The surface that this binder covered on a Listeria N-acetyltransferase had two parts: a helical face rich in aromatic side chains, and a neighbouring stretch of strands and loops lined with acidic ones. The binder was a helical miniprotein of 94 residues. Every structure and binding outcome described here came from prediction, and none from measurement.

Target sequence: MVSIQKLTKDNFHETAKLEVHPHQKTFVAENWYSIIEASFEETYHSLVIYADNMPVGYAMYGMDTDDGEFWLVRFMTGKEHQGKGYGGDALEQIIEIVKNLPEKPARLRLSYEPDNTVAEKFYAKYGFEKTGEIIDGEAVADLWFKR

Starting binder: QRRRFQFTLADLGAIAESKVDGLEADPDPSEEDAYLAVSAAIAFFKRLLAEEEARGRPNPRQEARLREAERRLSALLREHGLDEALELLEEQTR

Predicted structure:
């Protein structure tokens, strides 16, 4: 049901327009912003989350050239598509994509606003553990593939 | 949300202008370049609205930049028959 594809000209319109609920906007960058950000980074990859043949979310992962680590930089499902399990299914698939990259990263890193308790609980469910670090005002959590 | 770049409102304006300049200079722009320009204009628009709402007052200088960038971009998209990108721009900024 859920599948992950690269952002292309064919899925751009429906994906870029997806928005979170208004109360979530302080936690999630607009997809338009994220697409521009990715255009400046060759190591960043924009992904589309599909439910069947319908774009329902956007994600971006990449290697940060400053630290050499792989980060899940953006992850969202559109407001009309939340609460249906699509986010969890997508996250598991993205974790597998990063785990199996030729670079063989030891971990996948992410961050979220400290008061975003929904995100904290969601990522913890999939094995991300807070490190105690705060980077650019956000709490950092890691999923280790190897130690 | 990990942010590689922390673009200010003025930065987004400059990025939008730069993308439009690039389309204007290119006699046969790609759909990808058109969608990047549209994305930059929409990002600039949405950030401007958010900041005006938060401050409770307009920003006429940045509004003028946005209006001019949108005007130029709309004309270029129309010239190149990029109707879907044009509709997207108009829908998301008005």
């Amino acid at each position: 049901m859920v599948s992950i594809q690269k952002l292309t000209k064919d899925n751009f319109h429906e994906t870029a327009k997806l928005e979170v609920h208004p109360h979530q906007k302080t936690f999630v960058a607009e997809n338009w912003y994220s697409i521009i950000e990715a255009s400046f980074e060759e190591t960043y990859h924009s992904l589309v989350i599909y439910a069947d043949n319908m774009p329902v979310g956007y994600a971006m992962y990449g290697m940060d050239t400053d630290d050499g680590e792989f980060w899940l930089v953006r992850f969202m499902t559109g407001k009309e598509h939340q609460g249906k399990g699509y986010g969890g299914d997508a996250l598991e698939q993205i974790i597998e994509i990063v785990k199996n990259l030729p670079e063989k990263p030891a971990r996948l890193r992410l961050s979220y606003e400290p008061d975003n308790t929904v995100a904290e609980k969601f990522y913890a469910k999939y094995g991300f553990e807070k490190t105690g670090e705060i980077i650019d005002g956000e709490a950092v959590a890691d999923l280790w593939f190897k130690r | 949300q990990r942010r590689r770049f922390q673009f200010t409102l003025a930065d987004l304006g400059a990025i939008a202008e730069s993308k439009v300049d690039g389309l204007e200079a290119d006699p046969d722009p790609s759909e990808e370049d058109a969608y990047l320009a549209v994305s930059a204009a929409i990002a600039f628009f949405k950030r401007l609205l958010a900041e005006e709402e938060a401050r409770g007052r307009p920003n006429p200088r940045q509004e003028a930049r946005l209006r001019e960038a949108e005007r130029r971009l709309s004309a270029l998209l129309r010239e190149h028959g990029l109707d879907e990108a044009l509709e997207l721009l108009e829908e998301q900024t008005r």

The binder's N-terminal loop lay along the acidic stretch, where its R2 paired with target D64 and its R4 with target E41 and D66. Binder F5 and F7 rested on target F40, while the second and fourth helices covered target F12, W32 and I36. Each mutant was made from the best design so far, called the working design, and compared with it.

The first mutant, I to F at position 42, was a poorer predicted binder. Binder I42, in the second helix, had packed on target W32. The mutant could not be placed on the target with confidence, so its contacts were unknown, but the ring may have been too bulky beside the tryptophan.

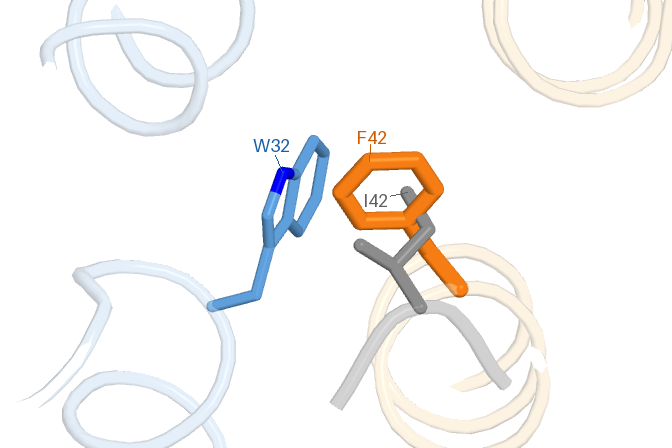
I to F at position 42 beside target W32, with the old side chain in gray, the new one in orange and the target in blue. These views use one predicted model apiece and draw its polar contacts as dashes; a bond that most other predictions lack is treated as absent in the text.

Changing Q to W at position 92 gave a far poorer predicted binder. The glutamine had leaned on target W32 from the fourth helix, and no reliable complex emerged with tryptophan in its place. Aromatic rings need room and a suitable angle to stack, and this site may have offered neither.

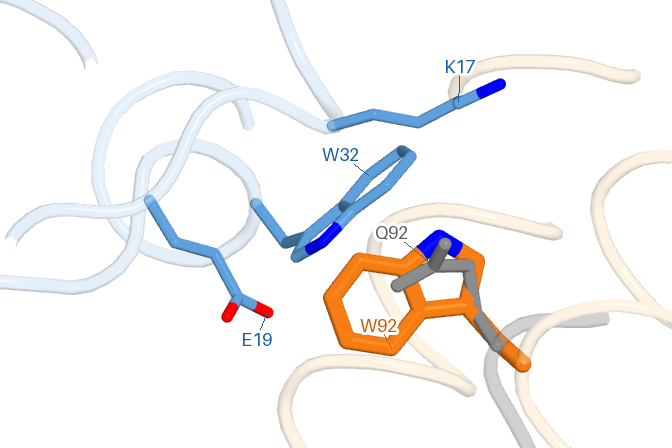
Q to W at position 92, overlaid on the working design's pose, with target K17, E19 and W32.

E to S at position 84 and Q to Y at position 92 together made a poorer predicted binder. Binder E84 had touched target H13 and binder Q92 had touched target W32, but the mutant's placement was uncertain. A second setback with a ring at position 92 suggested that aromatics fitted badly there, although the serine could also have contributed.

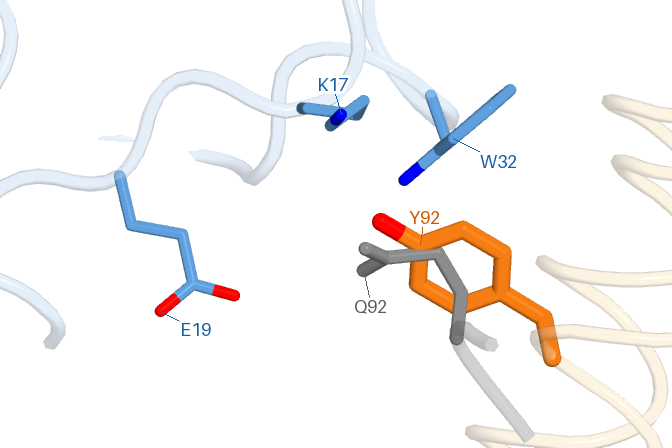
Q to Y at position 92, with target K17, E19 and W32.

With R to G at position 3 and Y to Q at position 35, the design became a far poorer predicted binder. Binder R3 had only grazed the target, whereas binder Y35 had rested against target F12. Glycine may have loosened the loop, or glutamine may have failed to replace the aromatic contact, but there was no trustworthy model to inspect.

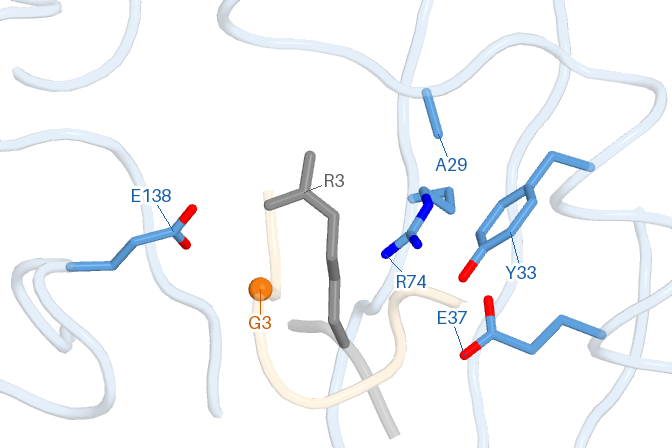
R to G at position 3, with target A29, Y33, E37, R74 and E138.

The mutant combining K to R at position 46 with L to E at position 88 was a far poorer predicted binder. Binder K46 had formed a salt bridge with target E19, and binder L88 had nestled among target F12, H13, K17 and W32. The mutant found no dependable position. Burying a carboxylate among aromatic rings is costly, which made the glutamate the likelier cause, though it was not tested alone.

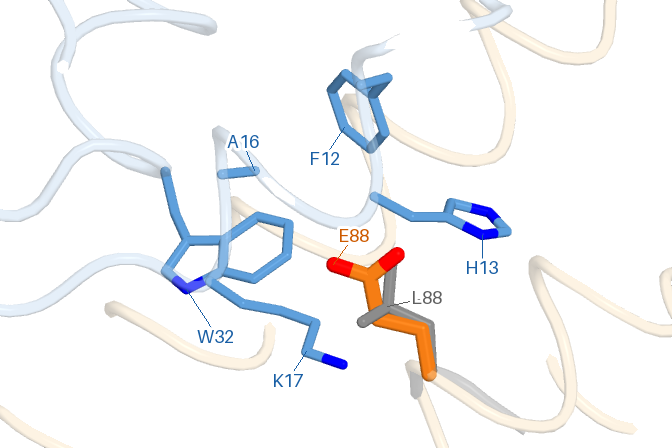
L to E at position 88, overlaid on the working design's pose, with target F12, H13, A16, K17 and W32.

A to E at position 43 also produced a far poorer predicted binder. The alanine's methyl group had sat directly against target W32. The new contacts could not be established, but a longer, charged side chain probably lacked both space and access to water there.

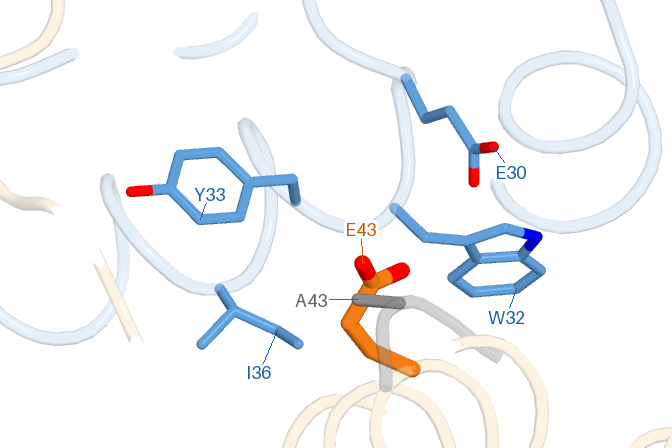
A to E at position 43, with target E30, W32, Y33 and I36.

Mutating R to D at position 3 yielded a far better predicted binder. The arginine had merely brushed target E37, R74, D136 and E138, whereas the aspartate packed on target Y33 and hydrogen-bonded to it. The surrounding loop adjusted: binder R4 gained packing on target D64, while binder R2 lost its contacts with target V73 and binder F5 lost a backbone hydrogen bond to target Y33. A short side chain with a definite partner apparently outweighed both these losses and the nearby negative charge of target E37. This mutant became the working design.

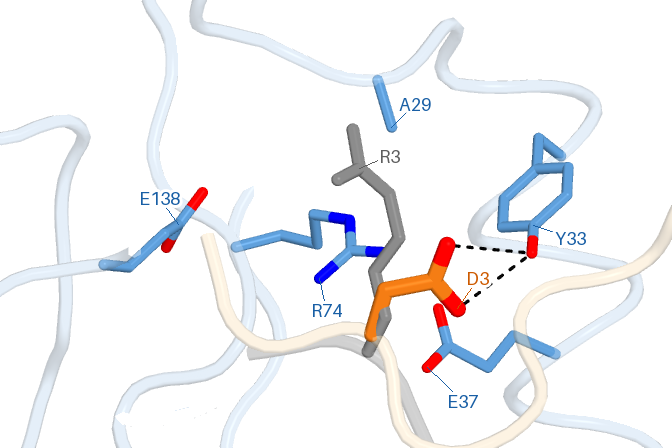
R to D at position 3, with target A29, Y33, E37, R74 and E138.

F to I at position 7, paired with A to L at position 43, left a far poorer predicted binder. Binder F7 had spanned target Y33 and F40, and binder A43 had lain against target W32. No convincing complex was modelled afterwards. Losing the ring could have weakened one patch, and leucine could have crowded the other, consistent with the earlier glutamate at position 43.

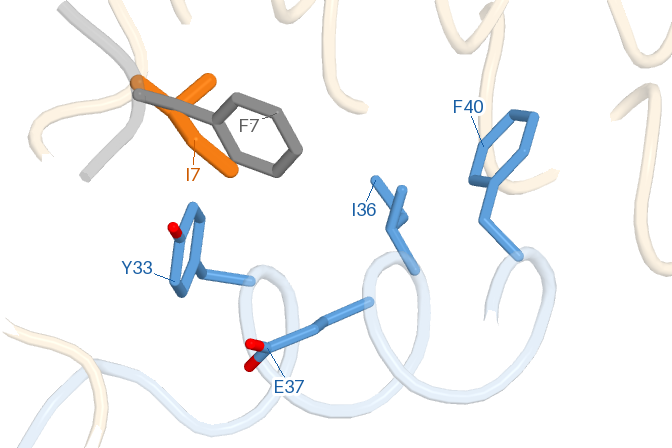
F to I at position 7, with target Y33, I36, E37 and F40.

After Q to G at position 6 and E to D at position 84, predicted binding was essentially unchanged. Both original residues had made only marginal contact in the working design. Binder G6 still skimmed target Y33, binder D84 made a backbone hydrogen bond with target H13, and binder R2 gained a salt bridge to target D67. These added contacts brought no clear benefit, and neither mutation was kept.

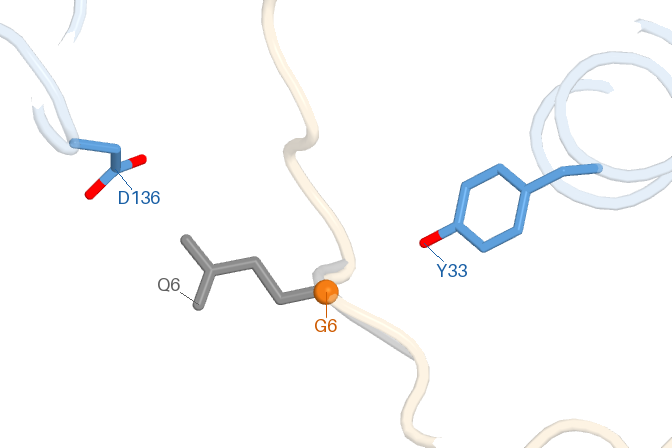
Q to G at position 6, with target Y33 and D136.

The next mutant carried L to F at position 66 and E to A at position 70, and it was a better predicted binder. Both positions lay in the third helix and had no persistent contact with the target before or after. The one change at the interface was the loss of the salt bridge from binder E91 to target K17, so the contacts did not explain the gain. An effect on the binder's own fold was possible. Both mutations entered the working design.

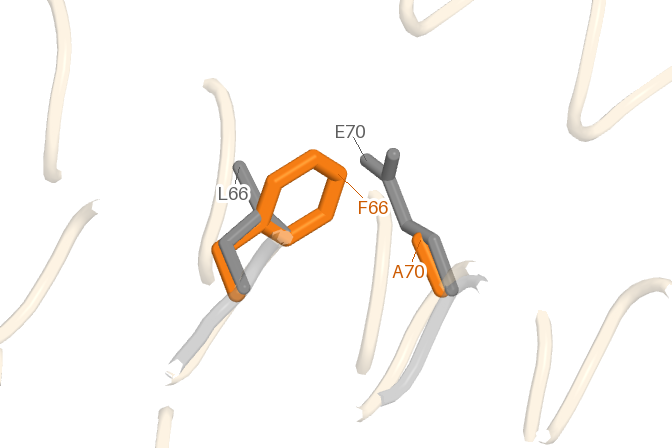
L to F at position 66 and E to A at position 70, with no target residue near enough to show.

D to R at position 3, together with E to D at position 84, gave a poorer predicted binder. The arginine gave up the hydrogen bond and packing with target Y33, while either acid at position 84 only grazed target H13. Binder R4 traded packing on target D64 for contacts with target E37 and Y44, and binder Q6 and K46 each lost a contact. Since the mutation at position 84 had earlier been part of a neutral pair, position 3 seemed the likelier cause.

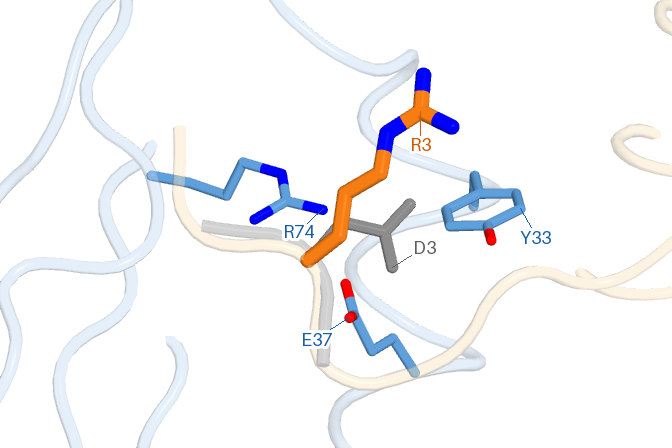
D to R at position 3, with target Y33, E37 and R74.

Introducing R to K at position 2 and E to K at position 91 resulted in a poorer predicted binder. Binder K2 kept the salt bridge to target D64, the packing on target W71 and the backbone hydrogen bond to target R74, and added one to target S111. Binder K91 lost the glutamate's faint contact with target H13 and K17. The contacts offered no clear explanation, though arginine's broad, flat tip may have suited position 2 better, or target K17 may have repelled the new lysine at position 91.

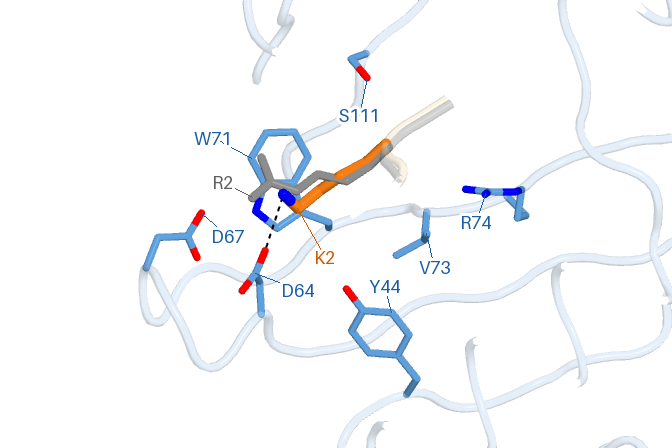
R to K at position 2, with target residues including D64, D67, W71, R74 and S111.

I to V at position 42 and K to R at position 46 made the design a better predicted binder. The smaller valine still packed on target W32. The arginine gave up the lysine's packing on that ring but formed salt bridges with both target E19 and E30, where the lysine had bridged only to E19. Binder E91 also regained its salt bridge to target K17, while binder Q6 lost a hydrogen bond to target D136. Engaging both acids plausibly outweighed the nearby positive charge of target K25, although neither mutation was isolated. Both were carried forward, which further suggested that the glutamate at position 88 had caused the earlier setback involving binder R46.

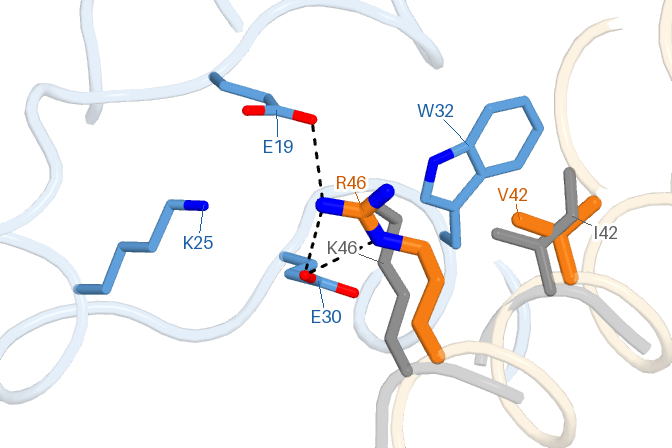
K to R at position 46 and I to V at position 42, with target E19, K25, E30 and W32.

On its own, D to R at position 3 produced a poorer predicted binder. The hold on target Y33 again gave way to glancing contacts, here with target E37, E113, D136 and E138, and extra contacts from binder R2 and R4 did not compensate. This single mutation suggested that a specific hydrogen bond and close packing mattered more here than a charge complementary to the acidic surroundings.

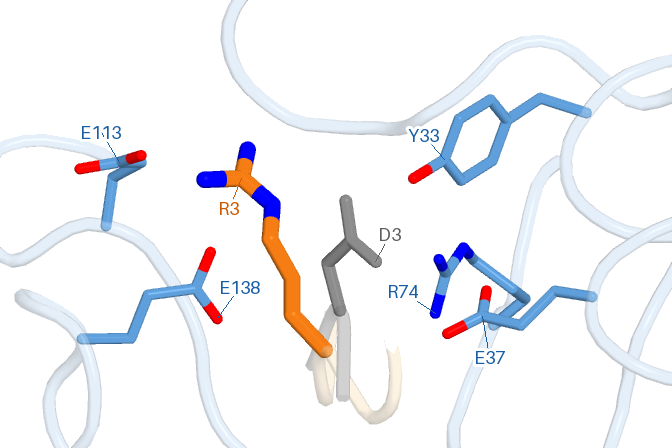
D to R at position 3, with target Y33, E37, R74, E113 and E138.

A mutant with D to F at position 3 and F to H at position 5 was a poorer predicted binder. Binder F3 packed against target A29, Y33 and R74, but its ring could not supply the aspartate's hydrogen bond. Binder H5 only brushed target Y33, abandoning the phenylalanine's seat on target E37, F40 and E41. Either loss could have accounted for the result.

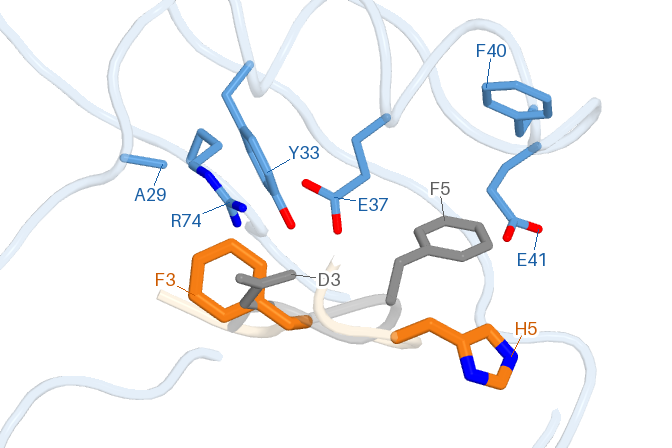
D to F at position 3 and F to H at position 5, with target A29, Y33, E37, F40, E41 and R74.

The best design overall therefore carried R to D at position 3, I to V at position 42, K to R at position 46, L to F at position 66 and E to A at position 70. It was a far better predicted binder than the start, with a confidently modelled interface.

Final binder: QRDRFQFTLADLGAIAESKVDGLEADPDPSEEDAYLAVSAAVAFFRRLLAEEEARGRPNPRQEARFREAARRLSALLREHGLDEALELLEEQTR

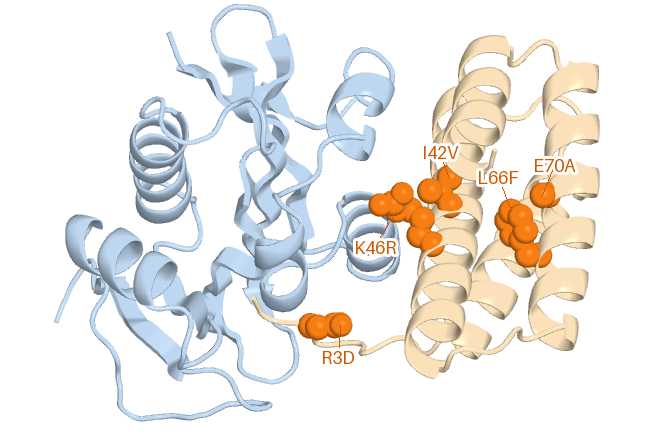
The whole final complex, with the target in pale blue, the binder in pale orange and the side chains that differ from the start as orange spheres.

In the binder's N-terminal loop, the predictions favored aspartate at position 3, hydrogen-bonded to target Y33, and this was the best isolated preference. Around it, they favored keeping arginines at positions 2 and 4 for the acidic patch around target D64, and phenylalanines at positions 5 and 7 against target F40. On the helical face, the preferred design met target W32 with compact nonpolar residues, valine at position 42 and alanine at 43, and with glutamine at 92. It also placed tyrosine at 35 and leucine at 88 on target F12, and arginine at 46 between target E19 and E30. Away from the interface, phenylalanine at 66 and alanine at 70 were favored as a pair.

The predictions disfavored arginine at position 3, and bulky or acidic replacements against target W32. On the weaker evidence of paired mutations, they also argued against lysines at positions 2 and 91, and against replacing the aromatic residues at positions 5, 7 and 35.